The target was a transcription factor zinc-finger domain-containing protein from Pseudomonadota, possibly a single domain of it, and the binder was a 94-residue helical minibinder.

Target sequence: MKCPACKNGNLVSGYLEDLFLARTCDSCGGNWLMLEDYLHWLQRTPPQPLAASIEYEIMDSRQVLLCPVTGNMMLKYRISGSNDHRLDLSSDISGIWMDKGEWELLKSEGLAHQLNSIFTEPWQRRIQSERTAEVLSARYENKFGPEVYQKIKDTREWLLKQDNHLELLAYLIAKDPYSVKR

Starting binder sequence: HELINRRDVDIFSRIADKYGADPENIAAIRQSLLRPNATIDDVVFAAGYIAEDHADKGRGASLVNFLREFIRNFGGRMSRRQVEDFQRQIERYQ

Modelled complex:
């Protein structure tokens, strides 16, 4: 079975870190696994932290990858909002391709037990919301400057926790809160 | 379930290349679409991939021009929802 990413190596059967059945490319080091084999491990193993290497080589195949079993185009799913890495899913057979180092990335972000959740719409929507919030936050910081932005952000958080926050807001924005004129 | 043929794949490849899709992606898509039993839905999925790649790379004009020409060539074989989804994406990036 030829590697879907580098197209030069062969996928060699084994166990990823002695955890679950996977096939590893003997050239690029990426991993092919079935979701079923991951879930079997997940159900039988008590959740415990997995050690992640401090340094690891990480790759990111941004090109179209074809499923090594079906030949169909695979779907790309973002791992998290804190990086641009994506996993590839062969949706017809629930096969997963991870580039070299992406399992280490999952472990380092505490997502090793959440692999199956990554391929869901709620997960992808949350990532999109997080990235949008980062863009908007950066725009506010640029517009107001970092000191003013931090102050107004802290003020907003405090204000929204108050039961009477609408009255407090009205006081803050009133031209003259000590006048009865509209 | 409408099957596709080599002419469909050639038309798709030319449109994708015309608007600057990555040659490695065109080659992989072409290999996939030349399999037996490839359907119009597979072509529509491939078009969506190219459009998203243009969006990811900040090539909004390429996305718009690609999808417009794609719809001109394949729109009569797409579902109403598929066409509407691409038209919404065009509007977003105009």
């Amino acid at each position: 079975m030829k590697c879907p990413a580098c197209k030069n190596g062969n996928l060699v059967s084994g166990y990823l870190e002695d955890l679950f059945l996977a096939r590893t490319c003997d050239s690029c080091g990426g991993n092919w696994l079935m979701l079923e084999d991951y879930l079997h491990w997940l159900q039988r193993t008590p959740p415990q932290p997995l050690a992640a290497s401090i340094e690891y080589e990480i790759m990111d195949s941004r090109q179209v990858l074809l499923c090594p079993v079906t030949g169909n185009m695979m779907l790309k799913y973002r791992i998290s909002g804190s990086n641009d890495h994506r996993l590839d899913l062969s949706s017809d057979i629930s096969g997963i391709w991870m580039d070299k180092g992406e399992w280490e990335l999952l472990k380092s972000e505490g997502l090793a037990h959440q692999l199956n959740s990554i391929f869901t719409e709620p997960w992808q929507r949350r990532i999109q919301s997080e990235r949008t919030a980062e863009v908007l936050s950066a725009r506010y910081e640029n517009k107001f400057g970092p000191e003013v932005y931090q102050k107004i952000k802290d003020t907003r958080e405090w204000l929204l926790k108050q039961d009477n926050h609408l009255e407090l807001l009205a006081y803050l924005i009133a031209k003259d809160p000590y006048s009865v004129k509209r | 379930h409408e099957l596709i043929n080599r002419r469909d794949v050639d038309i798709f490849s030319r449109i994708a290349d015309k608007y600057g899709a990555d040659p490695e992606n065109i080659a992989a898509i072409r290999q996939s679409l030349l399999r037996p039993n490839a359907t119009i839905d597979d072509v529509v999925f491939a078009a969506g991939y190219i459009a998203e790649d243009h969006a990811d790379k900040g090539r909004g004009a390429s996305l718009v021009n690609f999808l417009r020409e794609f719809i001109r060539n394949f729109g009569g074989r797409m579902s109403r929802r598929q066409v509407e989804d691409f038209q919404r994406q065009i509007e977003r990036y105009q």

The site on the target included loop residues (Arg62, Gln63, Val64, Leu66 and Thr70 to Met73), strand residues (Leu75, Lys76, Arg78 and Arg86) and helical residues between Glu121 and Arg139. All structures were modeled, and every effect on binding is an estimate that has not been tested by experiment.

## Variant 1: Arg35Asn

Arg35, in a binder loop, rested against the target's Gly71. Replacing it with asparagine was predicted to be deleterious relative to the starting design. Asn35 hydrogen-bonded to target Asn72, but binder Ser32 lost its hold on target Leu66 and Gly71. The shorter side chain may have let this edge of the interface settle less favorably.

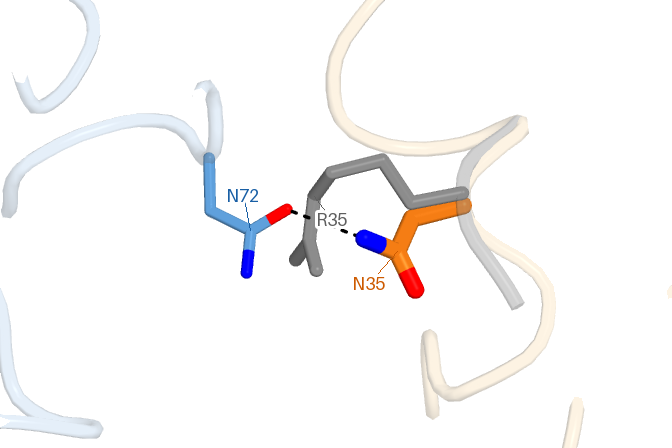
Arg35Asn beside target Asn72, with the old side chain in gray, the new one in orange and the target in blue. Here and below, any dashes link polar atoms that lie close in one sampled model; the text follows the consensus of the predictions, so the two can differ.

## Variant 2: Ser32His + Phe45Val

Ser32 in binder helix 2 touched target Leu66 and hydrogen-bonded to the Gly71 backbone, while Phe45 in helix 3 lay against target Met73 and Leu75. The pair was predicted to be deleterious. His32 met target Asn72 and Met73, bonding to the latter's backbone, but Val45 scarcely reached Met73 or Leu75, and binder Ile29 and Ala46 came away from Met73. Lost nonpolar packing may have outweighed the gains.

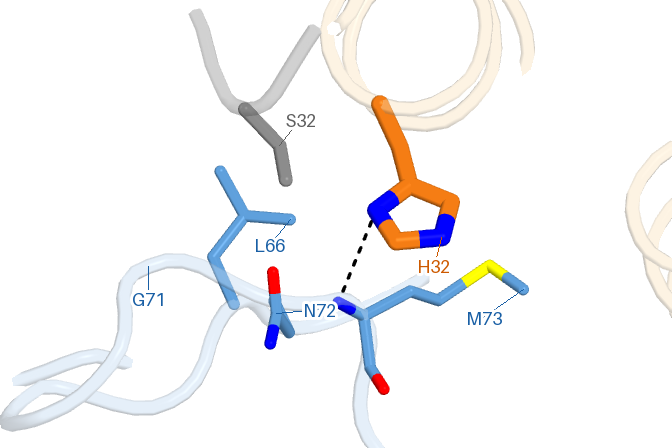
Ser32His with target Leu66, Gly71, Asn72 and Met73.

## Variant 3: Arg92Leu

Arg92, in binder helix 5, had no lasting contact with the target. Leucine here was predicted to be beneficial and was carried forward. Leu92 nestled against target Thr132, Val135 and Leu136, and its backbone hydrogen-bonded to Arg139. This largely nonpolar helical patch, flanked by arginines, probably suited a hydrophobic side chain better than another positive charge.

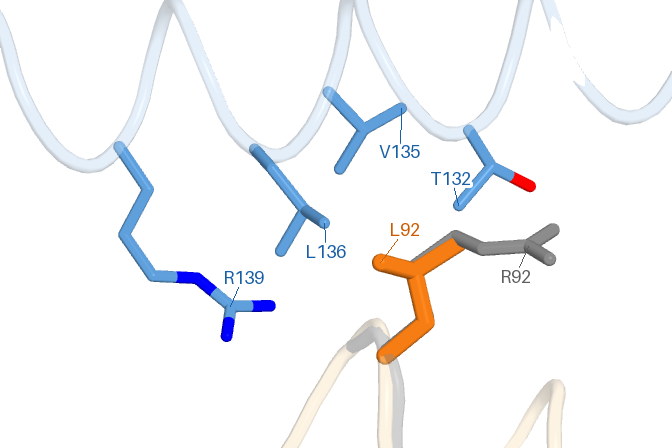
Arg92Leu with target Thr132, Val135, Leu136 and Arg139.

## Variant 4: Glu52Asp + Asp56Asn

Glu52 and Asp56 in binder helix 3 each formed salt bridges with target Arg78, Arg86 and Arg131. Against the best design so far, the substitutions were predicted to be deleterious. Asp52 still paired with Arg78 and Arg86, whereas Asn56 only grazed the arginine cluster. Removing a negative charge from beside so basic a surface was a likely cause, though neither substitution was tested alone.

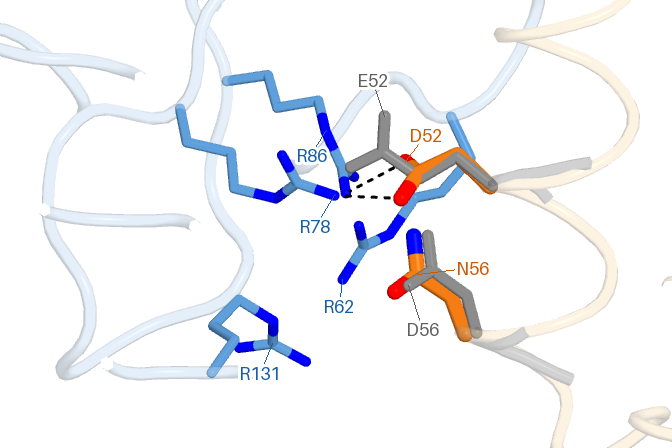
Glu52Asp + Asp56Asn with target Arg62, Arg78, Arg86 and Arg131.

## Variant 5: Asn25Glu + Gln31Met

In binder helix 2, Asn25 touched target Val64 and hydrogen-bonded to its backbone, and Gln31 leaned on target Leu66. This variant was predicted to be strongly deleterious. Yet Glu25 kept the backbone bond and Met31 kept Leu66. Binder Tyr49 slipped off target Met73, but the contacts did not explain so large a penalty.

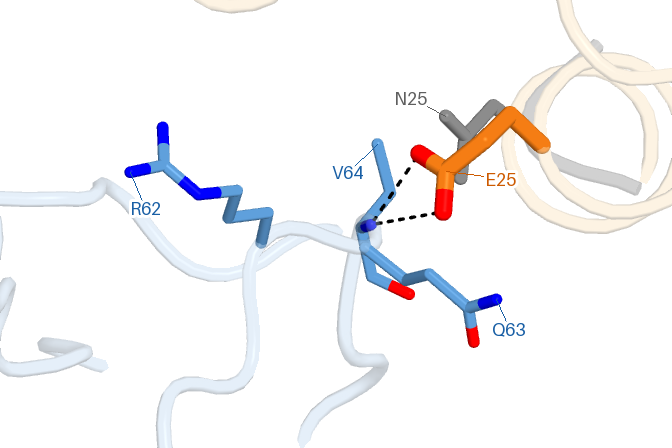
Asn25Glu with target Arg62, Gln63 and Val64.

## Variant 6: Ala46Leu

Ala46, in binder helix 3, lay just within reach of target Met73. Enlarging it to leucine had a deleterious predicted effect. Leu46 packed against target Val64 and Met73, while binder Ile29, Phe45 and Tyr49 all lost Met73. The added bulk appeared to win its own contacts by displacing those of its neighbors.

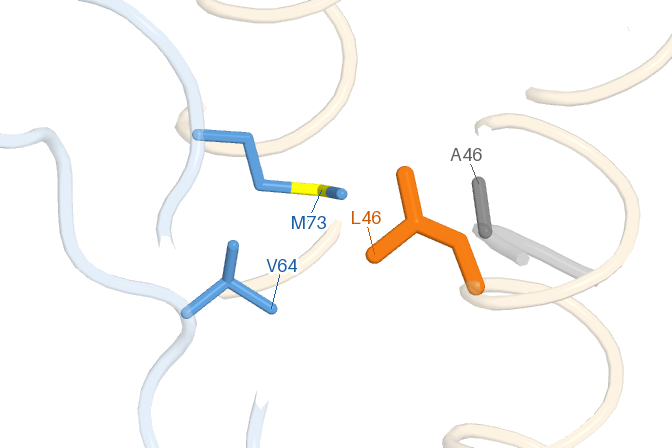
Ala46Leu with target Val64 and Met73.

## Variant 7: Gln31Tyr + Tyr49Val

Binder Gln31 touched target Leu66. Tyr49, in helix 3, spanned target Val64, Met73 and Lys76 and hydrogen-bonded to the Arg62 backbone. Changing both was predicted to be deleterious. Tyr31 stayed on Leu66, but Val49 merely brushed Val64, suggesting that a short branched side chain could not cover the surface the ring had.

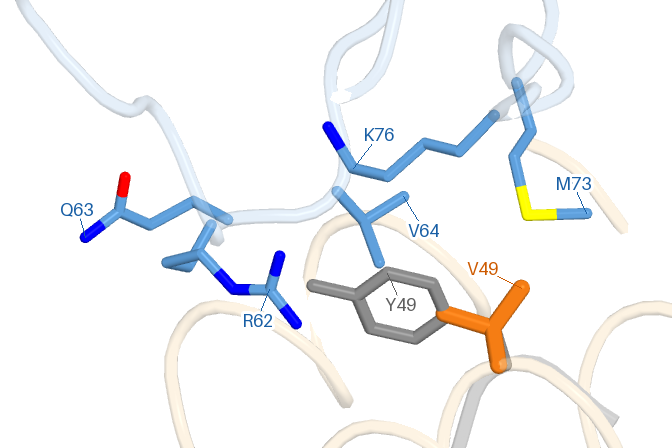
Tyr49Val with target Arg62, Gln63, Val64, Met73 and Lys76.

## Variant 8: Arg81Ser + Gln94Ser

Arg81 in binder helix 5 formed a salt bridge with target Glu121 but also sat near the like-charged target Arg125. The binder's terminal Gln94 hardly met target Arg139. The pair was predicted to be neutral and was not kept. Ser81 made no stable contact and Ser94 remained peripheral, so losing an attraction and a repulsion together may have canceled out.

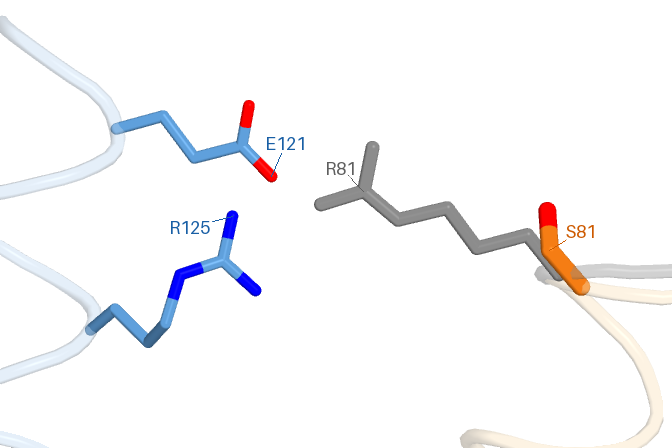
Arg81Ser with target Glu121 and Arg125.

## Variant 9: Ala38Gln + Tyr49Phe

Ala38, in a binder loop, had no consistent partner, while Tyr49 contacted target Val64, Met73, Lys76 and the Arg62 backbone. Together the substitutions were predicted to be beneficial, and both joined Leu92 in the best design so far. Gln38 reached target Asn72 with a hydrogen bond. Phe49 gave up the Arg62 bond but kept the ring's packing and added target Gln63. The hydroxyl therefore seemed dispensable, although the gain could not be assigned to either substitution.

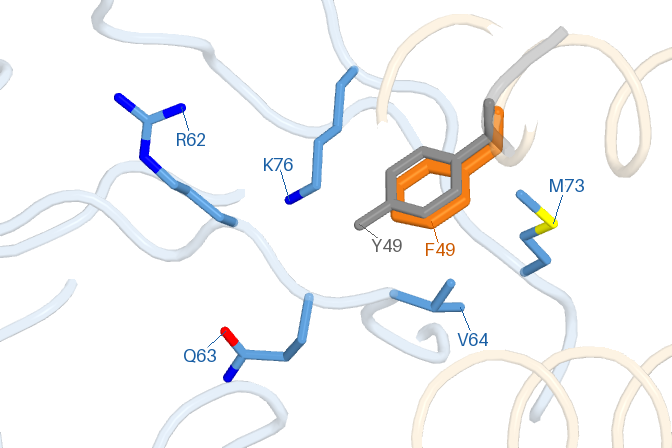
Tyr49Phe with target Arg62, Gln63, Val64, Met73 and Lys76.

## Variant 10: Ala28Gly + Arg81Leu

Ala28 in binder helix 2 sat against target Val64, and Arg81 lay near target Glu121 and Arg125. The predicted effect was neutral, and neither substitution was retained. Gly28 only skimmed target Val64 and Leu66, and Leu81 found no steady partner. The alanine methyl probably contributed little, and position 81 again shed both a favorable and an unfavorable charge interaction.

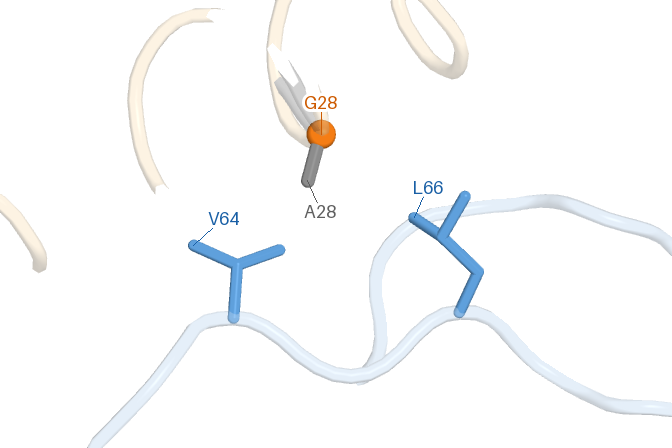
Ala28Gly with target Val64 and Leu66.

## Variant 11: Phe49Ile + Tyr93Phe

Binder Phe49 covered target Gln63, Val64, Met73 and Lys76, and Tyr93 in helix 5 touched target Val135. The combination was predicted to be deleterious. Phe93 preserved the Val135 contact, but Ile49 retained only Met73, and binder Gln38 lost its bond to target Asn72. As with valine, hydrophobicity without the breadth of a ring seemed insufficient at position 49.

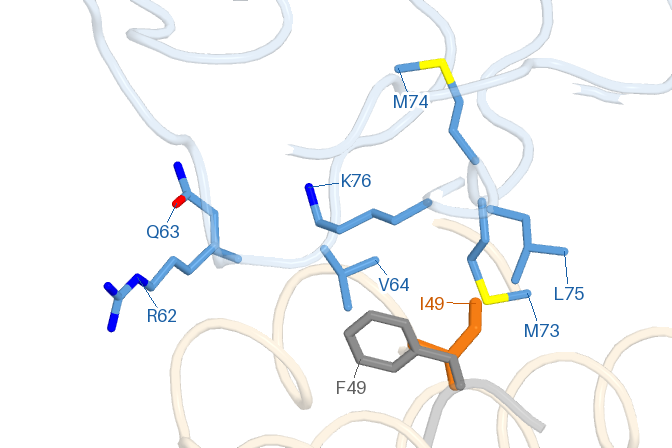
Phe49Ile with target Arg62 to Val64 and Met73 to Lys76.

## Variant 12: Ile29Trp + Glu52Ile

Ile29 in binder helix 2 fitted against target Val64 and Met73, while Glu52 paired with target Arg78 and Arg131. These substitutions were predicted to be strongly deleterious. The binder could not be placed reliably, so no new contacts could be read. Tryptophan may have overfilled the nonpolar patch, and isoleucine offered no charge to the arginines.

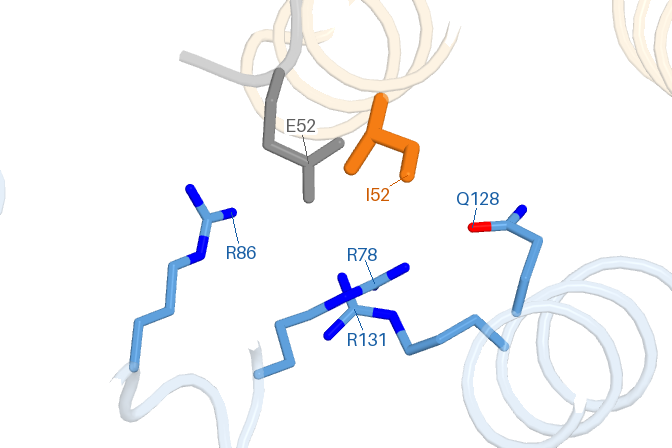
Glu52Ile with target Arg78, Arg86, Gln128 and Arg131.

## Variant 13: Phe45Met + Ala46Glu

In binder helix 3, Phe45 rested on target Leu75 and Ala46 lay at the fringe of target Met73. A strongly deleterious effect was predicted, and the binding orientation became uncertain. Forcing a charged glutamate into a tight nonpolar space was a plausible cause, though a contribution from Met45 could not be excluded.

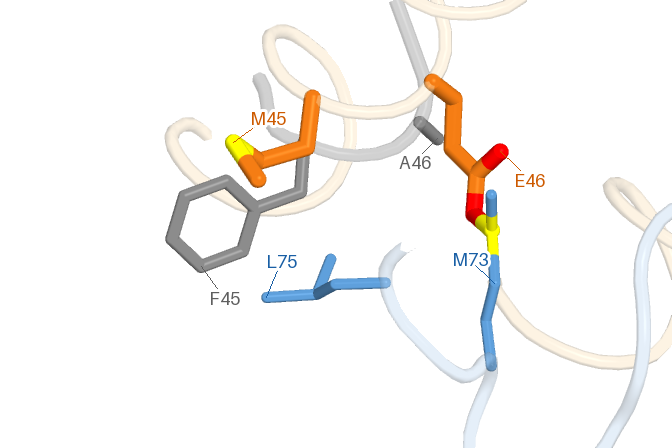
Phe45Met + Ala46Glu with target Met73 and Leu75.

## Variant 14: Ala46Tyr + Phe49Ile

Binder Ala46 made glancing contact with target Met73, and Phe49, a turn away, lay across target Gln63, Val64, Met73 and Lys76. Replacing both was predicted to be strongly deleterious, and no trustworthy arrangement of the complex emerged. Crowding at position 46 may have compounded the loss of the ring at 49.

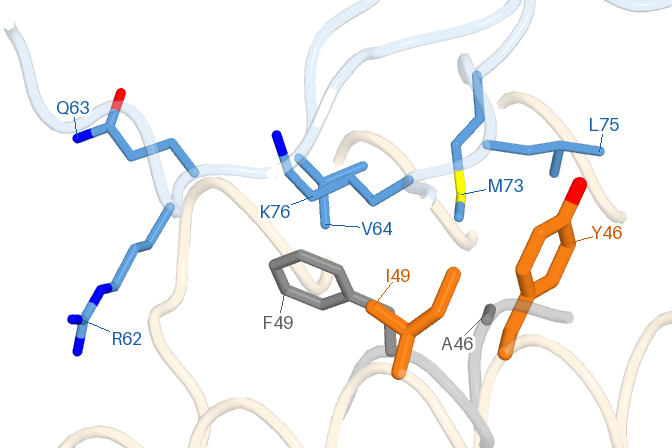
Ala46Tyr + Phe49Ile with target Arg62 to Val64, Met73, Leu75 and Lys76.

## Variant 15: Phe45Asn + Arg81Lys

Binder Phe45 touched target Leu75, and Arg81 bridged to target Glu121 while lying close to Arg125. This pair was predicted to be beneficial, and both substitutions were carried forward. Asn45 still packed against Leu75, so that contact did not require a ring. Lys81 kept the Glu121 salt bridge without the close approach to Arg125. Reduced repulsion may have helped, but the two effects were not separated.

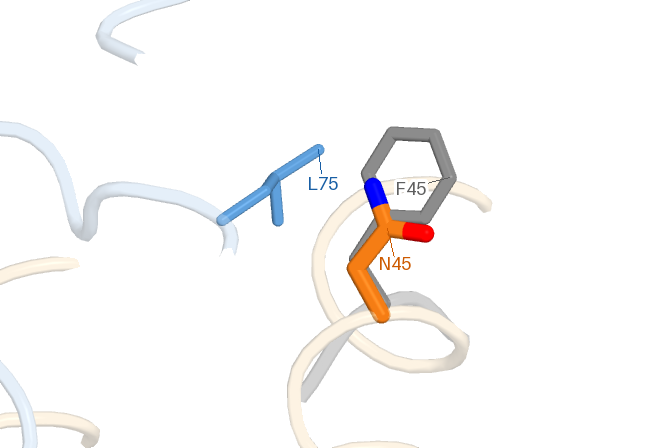
Phe45Asn with target Leu75.

## Variant 16: Ile29Leu + Glu52Asp

Binder Ile29 contacted target Val64 and Met73, and Glu52 formed a salt bridge with target Arg131. The variant was predicted to be neutral, leaving the best design so far unchanged. Leu29 kept the same partners, while Asp52 had no persistent contact. A similarly sized aliphatic residue seemed acceptable at 29, and the bridge from 52 may have been expendable with binder Asp56 still present.

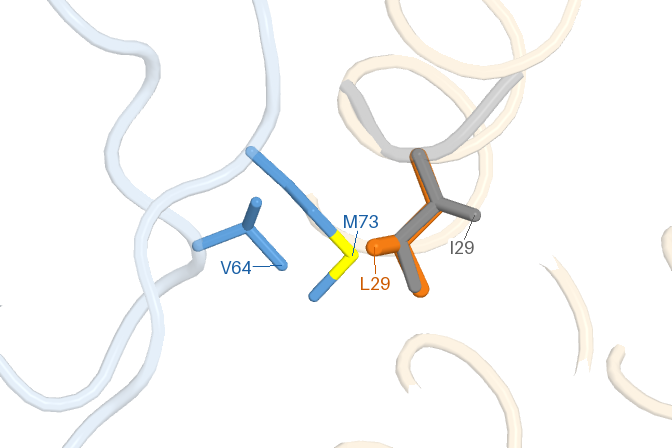
Ile29Leu with target Val64 and Met73.

## Variant 17: Asn25Leu + Tyr93Arg

Binder Asn25 lay against target Gln63 and Val64 and hydrogen-bonded to the Val64 backbone. Tyr93 made only light contact with target Arg131, Val135 and Arg139. The change was predicted to be strongly deleterious. Leu25 still touched Val64 but lost the bond and Gln63, and nearby packing loosened. Arg93 just grazed Arg139. The missing backbone bond, the added positive charge near arginines, or both could have been responsible.

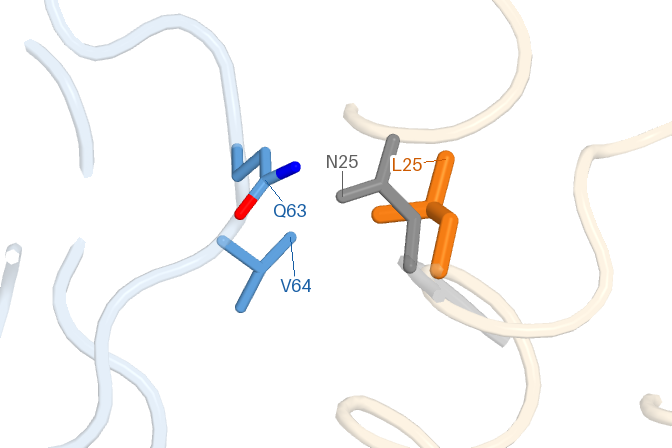
Asn25Leu with target Gln63 and Val64.

## The best design overall

Variant 15 ranked highest, with predicted binding far better than that of the starting design. It carried Ala38Gln + Phe45Asn + Tyr49Phe + Arg81Lys + Arg92Leu, and its interface was modeled with confidence.

Final binder sequence: HELINRRDVDIFSRIADKYGADPENIAAIRQSLLRPNQTIDDVVNAAGFIAEDHADKGRGASLVNFLREFIRNFGGRMSRKQVEDFQRQIELYQ

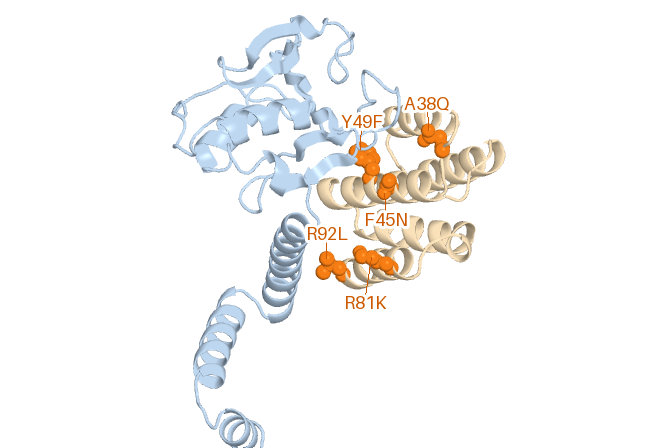
The final complex, with the target in pale blue, the binder in pale orange and the side chains that differ from the start as orange spheres.

## What the target wanted from a binder

The predictions favored close nonpolar packing around target Val64 and Met73, supplied by an aromatic ring at binder position 49, isoleucine or leucine at 29, and a small residue at 46. Leucine at 92 added a second hydrophobic anchor, on target Thr132, Val135 and Leu136, and was the only gain traced to a single substitution.

Around these anchors, the favored design used Asn25 and Ser32 to hydrogen-bond to the target backbone at Val64 and Met73, Arg35 and Gln38 to engage target Asn72, and Asn45 to touch target Leu75. Binder Asp56 faced target Arg62, Arg78, Arg86 and Arg131, supported by Glu52, while binder Lys81 paired with target Glu121. Binder positions 28, 81 and 94 appeared tolerant.

The predictions disfavored extra bulk at binder position 46 and asparagine at 35. On the weaker evidence of paired substitutions, they also argued against a charge at 46, branched aliphatic residues at 49, replacing Asn25, and removing the acidic side chains that faced the target's arginines.